A glutamate on an exposed loop brings a negative charge to the edge of a greasy patch on the target, a HutD family protein from Kineosporia. A helical minibinder of 85 residues lies across this site. All the structures and changes in binding described here come from computation, with nothing measured at the bench.

The target's sequence is: MRLLDPATVTPVPWRNRAGLTRELWNEGPVRISLADLTADAPFSELPGIDRLFVLLSGSITLDGQALEPGGQMRFGGERPVTAVVHRPGRALNLMIHRGHGSGDITISEKAPAEADFVVVLGENRFAGIRLTPANR

The starting binder's sequence is: NDDDEEDEQNRRNANRLLRIVKRFLANADGDDESEYKFGQELLQLFRDYIRKKLPKSQQRRFLREYRRLLRAFRRRFRHFYRHRR

Predicted starting complex, target first:
């Protein structure tokens, strides 16, 4: 299990300045990031990557699907997705190379019991990330 | 100025981590292996943050708190620190 704390990571502004990204993990087939979303913007296309997007605060619409805090969306990274920001917020991103397994994110107030990664979101708020290996 | 603002932000983050460690210990079950592993990572994160982000003038105060919490953690999870014969 790896413990990741976004507060220790320097944020990087997006080129269009519609948000900030903190890269929490980028090793092997797995990337984990925390994004601050402040204005409407397209997501970068990431061919060959499977994405899981979890909204943590704020209110947004992704390609016509409205999300509130706790809402999740899975999509292929090659899909052109645009965010419409109704209230500025934060989102957790899990990106996995296609064919290298899948992941699940659970938000909890206690330390997650079985997780490959734990993200510190607040004093009573954690994200547990569990990876499932690809068959064979 | 920018240095003072950064130092104050880093102090607030260290206090945040301190509160997270304290809450974890208040609620921890000393026999749970998952809590033991999480607590080890949390304390390591706190120590590393103190050493890497705080100015030296503040490190002594926070390291004193860290050592107090580490002792409490070891007492709570003493089952995992025993040597077997």
């Amino acid at each position: 299990m790896r413990l990741l704390d976004p507060a220790t990571v320097t944020p990087v502004p997006w080129r269009n300045r519609a948000g900030l990204t903190r890269e929490l993990w980028n090793e092997g087939p797995v990337r984990i990031s925390l994004a601050d979303l402040t204005a409407d913007a397209p997501f970068s296309e990431l061919p060959g990557i499977d994405r899981l997007f979890v909204l943590l605060s704020g209110s947004i619409t992704l390609d016509g699907q409205a999300l509130e805090p706790g809402g999740q969306m899975r999509f292929g990274g090659e899909r052109p997705v645009t965010a419409v920001v109704h209230r500025p917020g934060r989102a957790l991103n899990l990106m996995i190379h296609r064919g290298h397994g899948s992941g699940d994110i659970t938000i909890s107030e206690k330390a997650p019991a079985e997780a490959d990664f734990v993200v510190v979101l607040g004093e009573n708020r954690f994200a547990g990330i569990r990876l499932t290996p690809a068959n064979r | 100025n920018d240095d003072d603002e950064e130092d104050e932000q880093n102090r607030r983050n260290a206090n945040r981590l301190l509160r997270i460690v304290k809450r974890f210990l208040a609620n921890a079950d000393g026999d749970d292996e998952s809590e033991y592993k999480f607590g080890q990572e949390l304390l390591q994160l706190f120590r590393d943050y103190i050493r890497k982000k705080l100015p030296k003038s503040q490190q002594r105060r926070f390291l004193r708190e860290y050592r107090r919490l580490l002792r409490a953690f070891r007492r709570r999870f003493r089952h995992f620190y025993r040597h077997r014969r």

The binder's first helix faces that glutamate, the target's Glu123, while its second covers the target's Met1, Leu3, Val118 and Phe126. Each mutant is built from and compared with the parent, the best design so far. Every swap is in the binder.

Before I put asparagine in place of Ile20 on the order sheet, tell me: does it hurt binding? Yes, predicted binding suffers badly. Ile20, on the first helix, rests against the target's Glu123, and the mutant has no reliable placement on the target. A polar amide is probably a poor substitute for hydrocarbon in this sheltered spot. The parent stays.

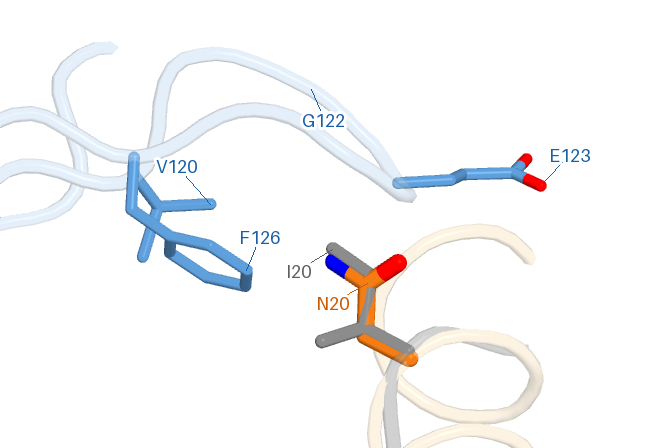
Asparagine in place of Ile20, overlaid on the parent's pose near Val120, Gly122, Glu123 and Phe126, with the old side chain gray, the new one orange and target residues blue. Only one of the repeated predictions is pictured each time, with dashes for its possible hydrogen bonds; a bond that most other predictions lack is treated as absent in the text.

Should I expect histidine in place of Arg16, with lysine in place of Arg23, to leave binding intact or change it? Expect a large change for the worse. Arg16 forms a salt bridge with the target's Asp5, while Arg23 pairs with Glu123 and hydrogen-bonds to Asn124. The mutant cannot be placed with confidence. Histidine, shorter and mostly uncharged, may fail to hold Asp5, but the two swaps cannot be judged separately. Neither is kept.

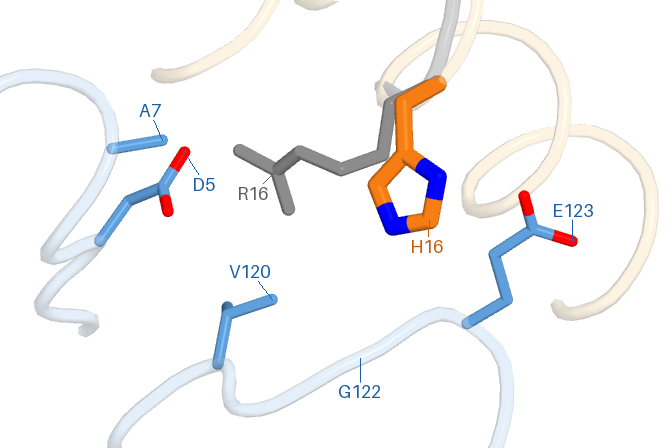
Histidine in place of Arg16, overlaid on the parent's pose near the target's Asp5, Ala7 and Glu123.

What happens when the binder carries phenylalanine in place of Leu45? Predicted binding improves. On the second helix, the ring lies against the target's Leu3 and Asp5, just as leucine did, and the binder's Glu41 loses touch with Leu3. The ring may fit a little differently, but these contacts do not explain the gain. This mutant becomes the parent.

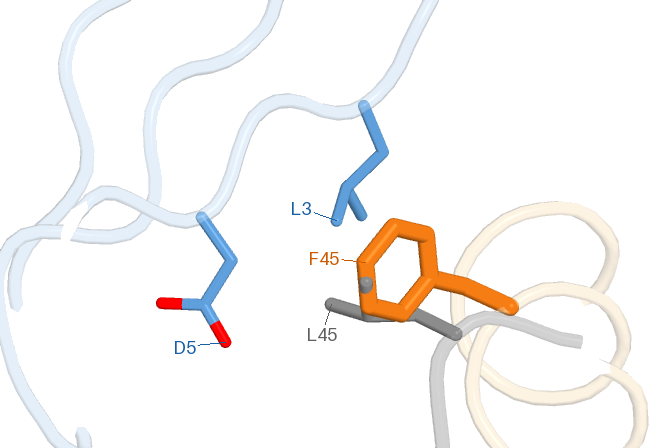
Phenylalanine in place of Leu45, beside the target's Leu3 and Asp5.

Does asparagine in place of both Arg23 and Ser34 make this a better binder? Yes, by prediction it does. Asn23 trades arginine's packing and salt bridge for a hydrogen bond to the target's Glu123. Asn34, on the second helix, touches the target's Ala113 as serine did, and the binder's Phe38 now also reaches Pro112. Either swap could be responsible, but the salt bridge from position 23 appears dispensable. Both are carried forward.

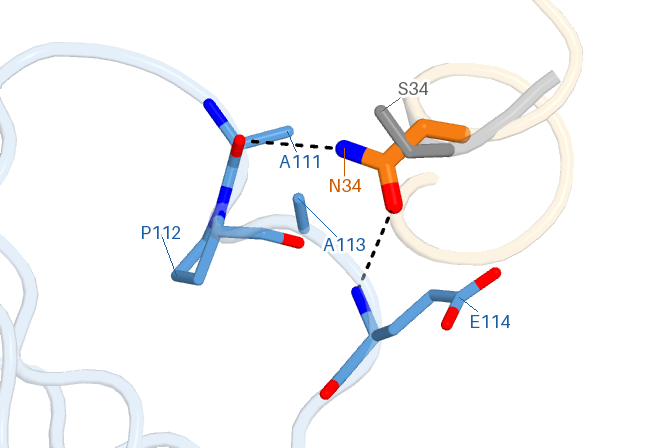
Asparagine in place of Ser34, beside the target's loop from Ala111 to Glu114.

Would ordering glutamine in place of Asn13 and Glu35, phenylalanine in place of Ile20 and lysine in place of Phe45 hurt binding? Yes, modelled binding falls sharply, and no trustworthy pose emerges. Asn13 and Glu35 only graze the target, whereas Ile20 now rests on its Glu123 and Phe126, and Phe45 on its Leu3 and Asp5. Crowding at position 20 or a charge beside Leu3 could be to blame, though no swap is isolated. All are dropped.

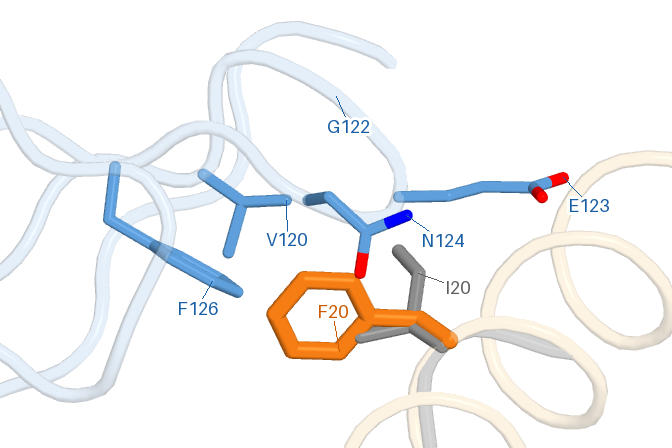
Phenylalanine in place of Ile20, overlaid on the parent's pose near the target's Val120, Glu123 and Phe126.

Should I expect glutamine in place of Asn13, with asparagine in place of Arg19, to change binding? Yes, expect a change for the worse. The longer Gln13 settles against the target's Ala7, but Asn19 gives up arginine's packing and salt bridge with Glu123. That lost charge pair is the likelier cause, and the parent stays.

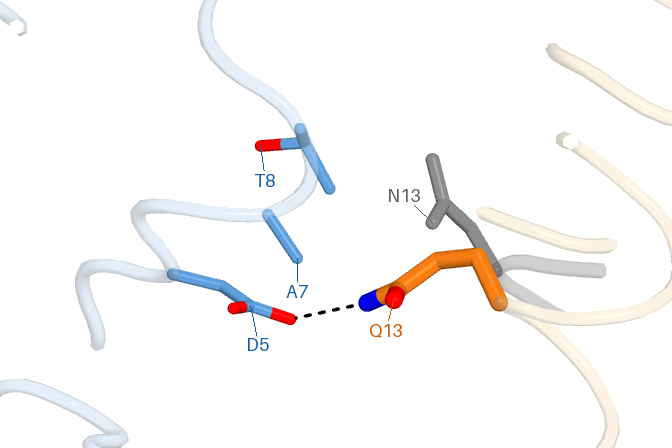
Glutamine in place of Asn13, near the target's Asp5, Ala7 and Thr8.

What happens with valine in place of Ile20? Predicted binding stays about level. Valine is one carbon smaller, yet still meets the target's Glu123 and Phe126. Set beside the asparagine mutant, this suggests that a branched, nonpolar side chain matters more here than its exact length. Isoleucine is retained.

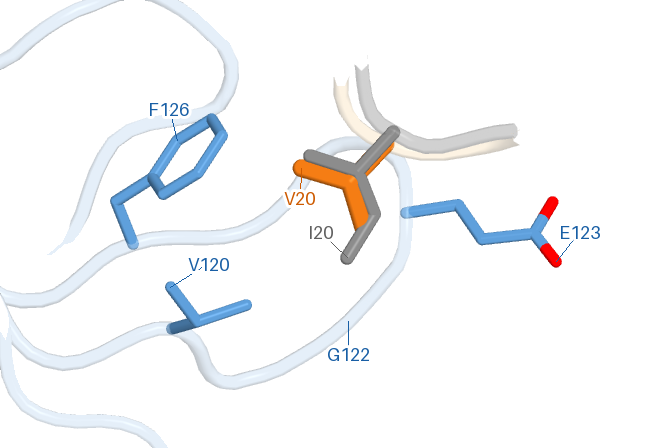
Valine in place of Ile20, beside the target's Val120, Gly122, Glu123 and Phe126.

Does arginine in place of His83 make a better binder? No, it is much the same in the prediction. Neither side chain keeps hold of the target from this position in the binder's tail, so the added charge has no evident partner. The swap is left behind.

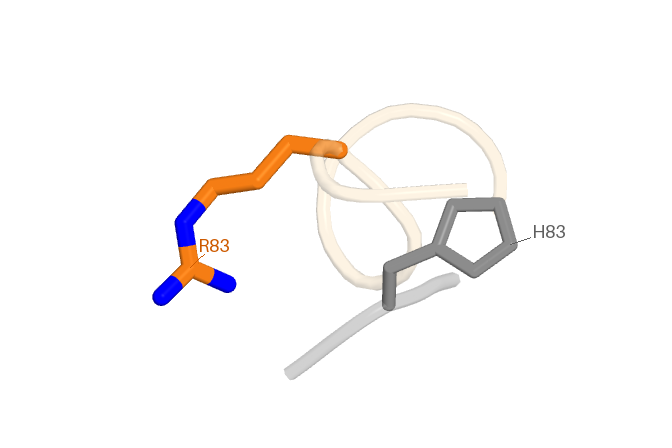
Arginine in place of His83, with the old binder overlaid on the new pose and no target residue close enough to draw.

Before I order histidine in place of Asn10 and arginine in place of His79, do they hurt binding? No, they are predicted to be essentially neutral. These positions, on the first and third helices, make no lasting contact with the target before or after. The parent is unchanged.

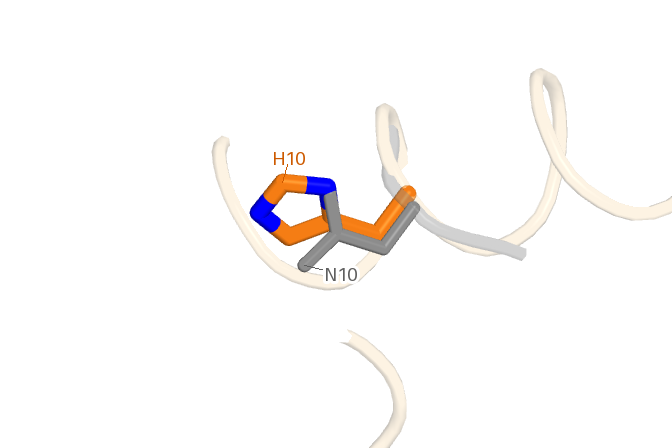
Histidine in place of Asn10, with no target residue close enough to draw.

Should I expect valine in place of Glu41, with asparagine in place of Lys53, to leave binding intact or change it? Expect a change for the better. Both are on the second helix. Glu41 touched only the target's Met1, while Val41 meets both Met1 and Leu3, and position 53 stays off the interface. Replacing a charge with hydrocarbon beside two greasy residues is a plausible explanation, though valine is not tested alone. Both swaps enter the parent.

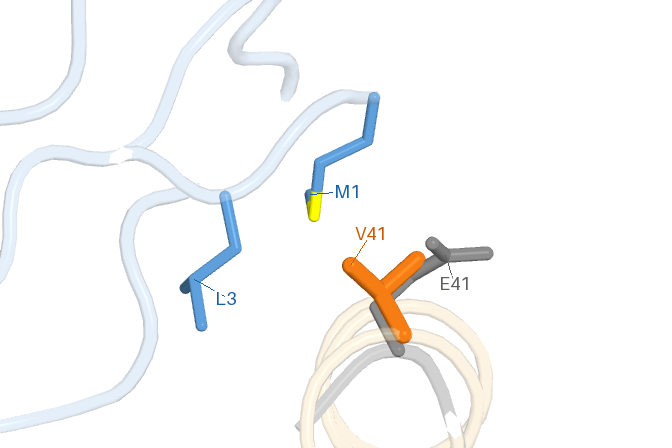
Valine in place of Glu41, beside the target's Met1 and Leu3.

What happens when the binder carries alanine in place of Arg19 and aspartate in place of Asn34? Predicted binding deteriorates greatly. Ala19 scarcely reaches the target's Glu123, and the salt bridge is gone. Asp34 still touches the target's Ala113, but brings a negative charge toward a loop that holds Glu114. Both may contribute, and neither is kept.

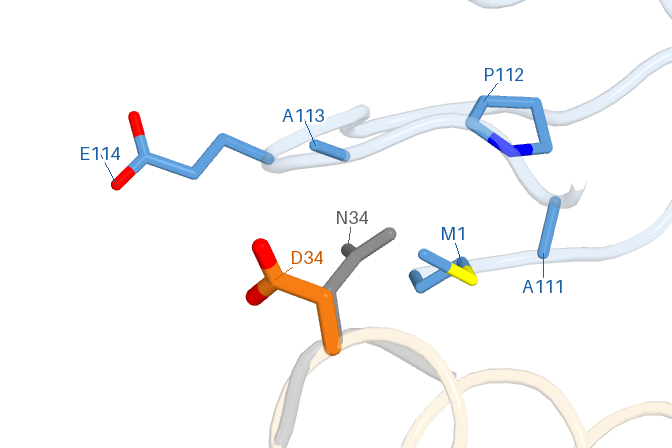
Aspartate in place of Asn34, near the target's Met1 and its loop from Ala111 to Glu114.

Do serine in place of Asn1 and Asp32, glutamate in place of Asp2 and asparagine in place of Phe45 make a better binder? Yes, the prediction says they do. Positions 1, 2 and 32 have no steady partner on the target. Asn45 keeps the target's Leu3 but lets go of Asp5, the binder's Leu42 regains contact with Leu3, and Asn34 leaves Ala113. These shifts offer no clear explanation, although position 45 evidently can do without a ring. All four swaps are carried forward.

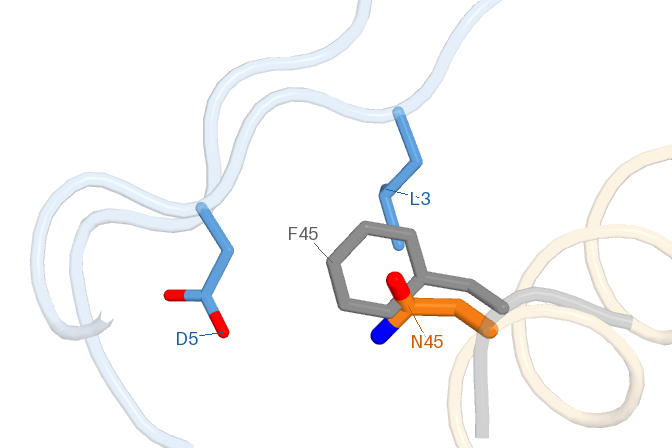
Asparagine in place of Phe45, beside the target's Leu3 and Asp5.

If I order tyrosine in place of Phe38 and glutamate in place of Asn45, does binding suffer? Yes, in the model it does. Phe38 nestles among the target's Met1, Ala111, Pro112, Val118 and Phe126, and Asn45 touches Leu3. The mutant docks differently, with Tyr38 on the target's Arg17 and Leu20, and Glu45 paired with Arg22 and Arg90 but close to the like charge of Asp36. The original site may dislike a hydroxyl in its greasy hollow, an acid near Asp5, or both. The parent stays.

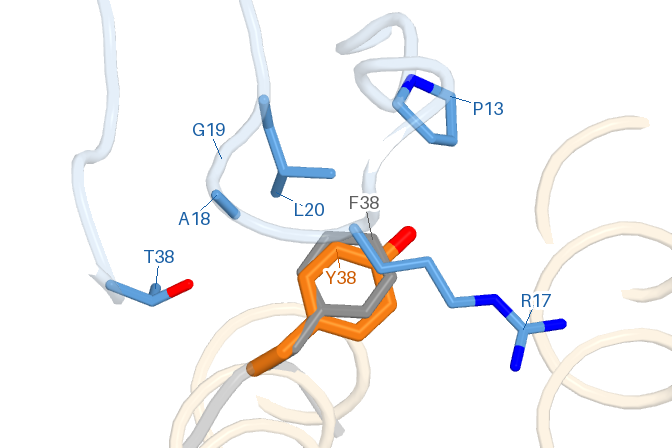
Tyrosine in place of Phe38, with the old binder overlaid on the new pose near the target's Pro13, Arg17 and Leu20.

Should I expect glutamate in place of Asp4, with histidine in place of Asn10, to alter binding? No, expect them to leave it about intact. Both sit early in the first helix, where neither old nor new side chains engage the target. They are not adopted.

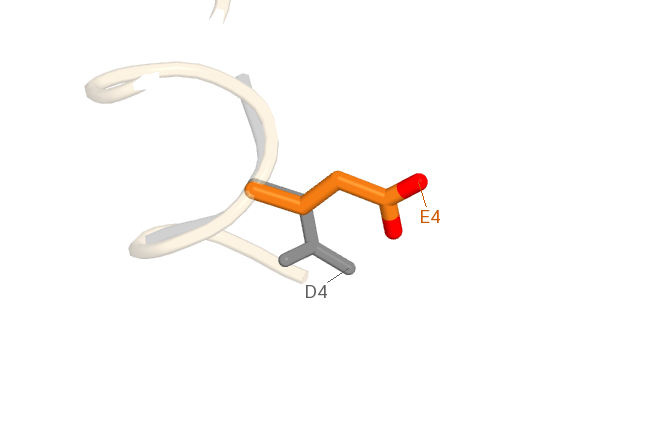
Glutamate in place of Asp4, with no target residue close enough to draw.

What happens with asparagine in place of Arg16 and tyrosine in place of Asn34? Predicted binding drops steeply. The salt bridge to the target's Asp5 disappears, as does the hydrogen bond that Asn34 now makes to the backbone of Pro112. The binder shifts, and Tyr34 lies against the target's Arg17 and Ala39 and bonds to the backbone of its Asn16. Losing two polar anchors probably unseats the original pose. Both swaps are discarded.

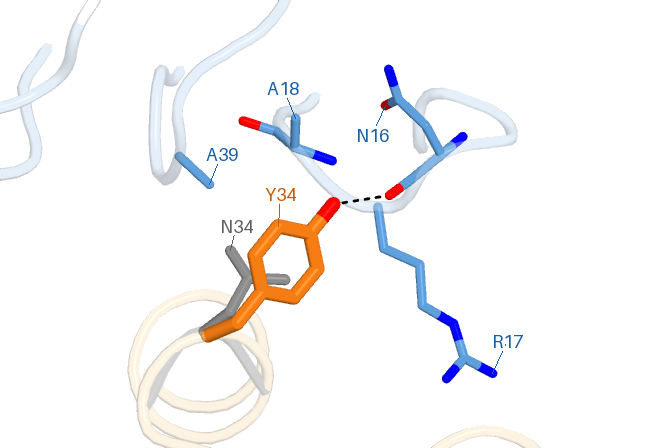
Tyrosine in place of Asn34, with the old binder overlaid on the new pose near the target's Asn16, Arg17 and Ala39.

Do tyrosine in place of Arg19 and methionine in place of Leu42 make a better binder? No, a worse one by prediction. The pose changes: Tyr19 finds no steady partner, and Met42 meets the target's Leu20 where leucine met Leu3. Once again, losing the salt bridge to Glu123 accompanies a decline, though methionine may share the blame. The parent stays.

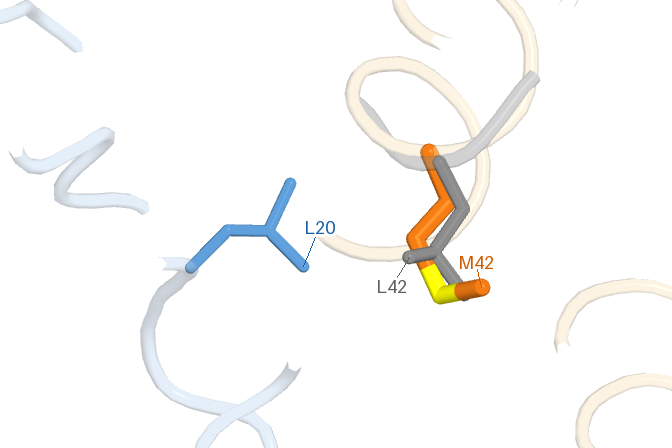
Methionine in place of Leu42, with the old binder overlaid on the new pose beside the target's Leu20.

Before I order tyrosine in place of Asn23 and glutamate in place of Asn34, do they hurt binding? Yes, computed binding suffers heavily. In the parent, Asn23 rests on the target's Asn124 and Asn34 bonds to Pro112. In the mutant's altered pose, Tyr23 touches the target's Ala39, while Glu34 pairs with Arg87 and bonds to the backbone of Gly58. Bulk or negative charge may suit the original loops poorly, and the new contacts do not compensate. Neither swap is kept.

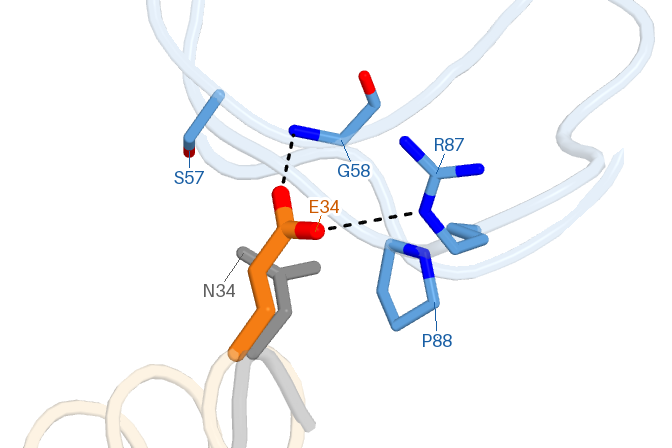
Glutamate in place of Asn34, with the old binder overlaid on the new pose near the target's Gly58 and Arg87.

The best design overall is the standing parent, with Ser1, Glu2, Asn23, Ser32, Asn34, Val41, Asn45 and Asn53. Its interface is modelled with confidence, and it is predicted to bind far better than the starting binder.

Its sequence is: SEDDEEDEQNRRNANRLLRIVKNFLANADGDSENEYKFGQVLLQNFRDYIRKNLPKSQQRRFLREYRRLLRAFRRRFRHFYRHRR

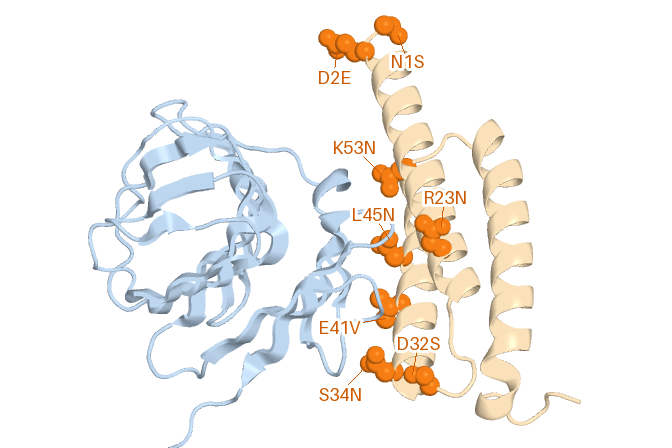
The final complex, with the target pale blue, the binder pale orange and the side chains that differ from the start as orange spheres.

For this target, the predictions favor a nonpolar core flanked by positive charges. The binder's Phe38 sits at the center, among the target's Met1, Ala111, Pro112, Val118 and Phe126. Val41 and Leu42 cover the target's Leu3, Tyr49 rests on Thr8, and position 20 suits isoleucine or valine against Glu123 and Phe126. The binder's Arg16 and Arg19 pair with the target's Asp5 and Glu123. Every mutant that replaces either arginine fares worse, although each also carries another swap.

At the rim, the predictions favor compact, neutral asparagines at binder positions 23, 34 and 45, though leucine and phenylalanine also fit at 45. They argue most directly against asparagine at 20. Less certainly, because the swaps came in groups, they discourage large rings at 20, 23 and 34, acids at 34, a charge at 45 and tyrosine at 38. Swaps confined to positions away from the target make little predicted difference.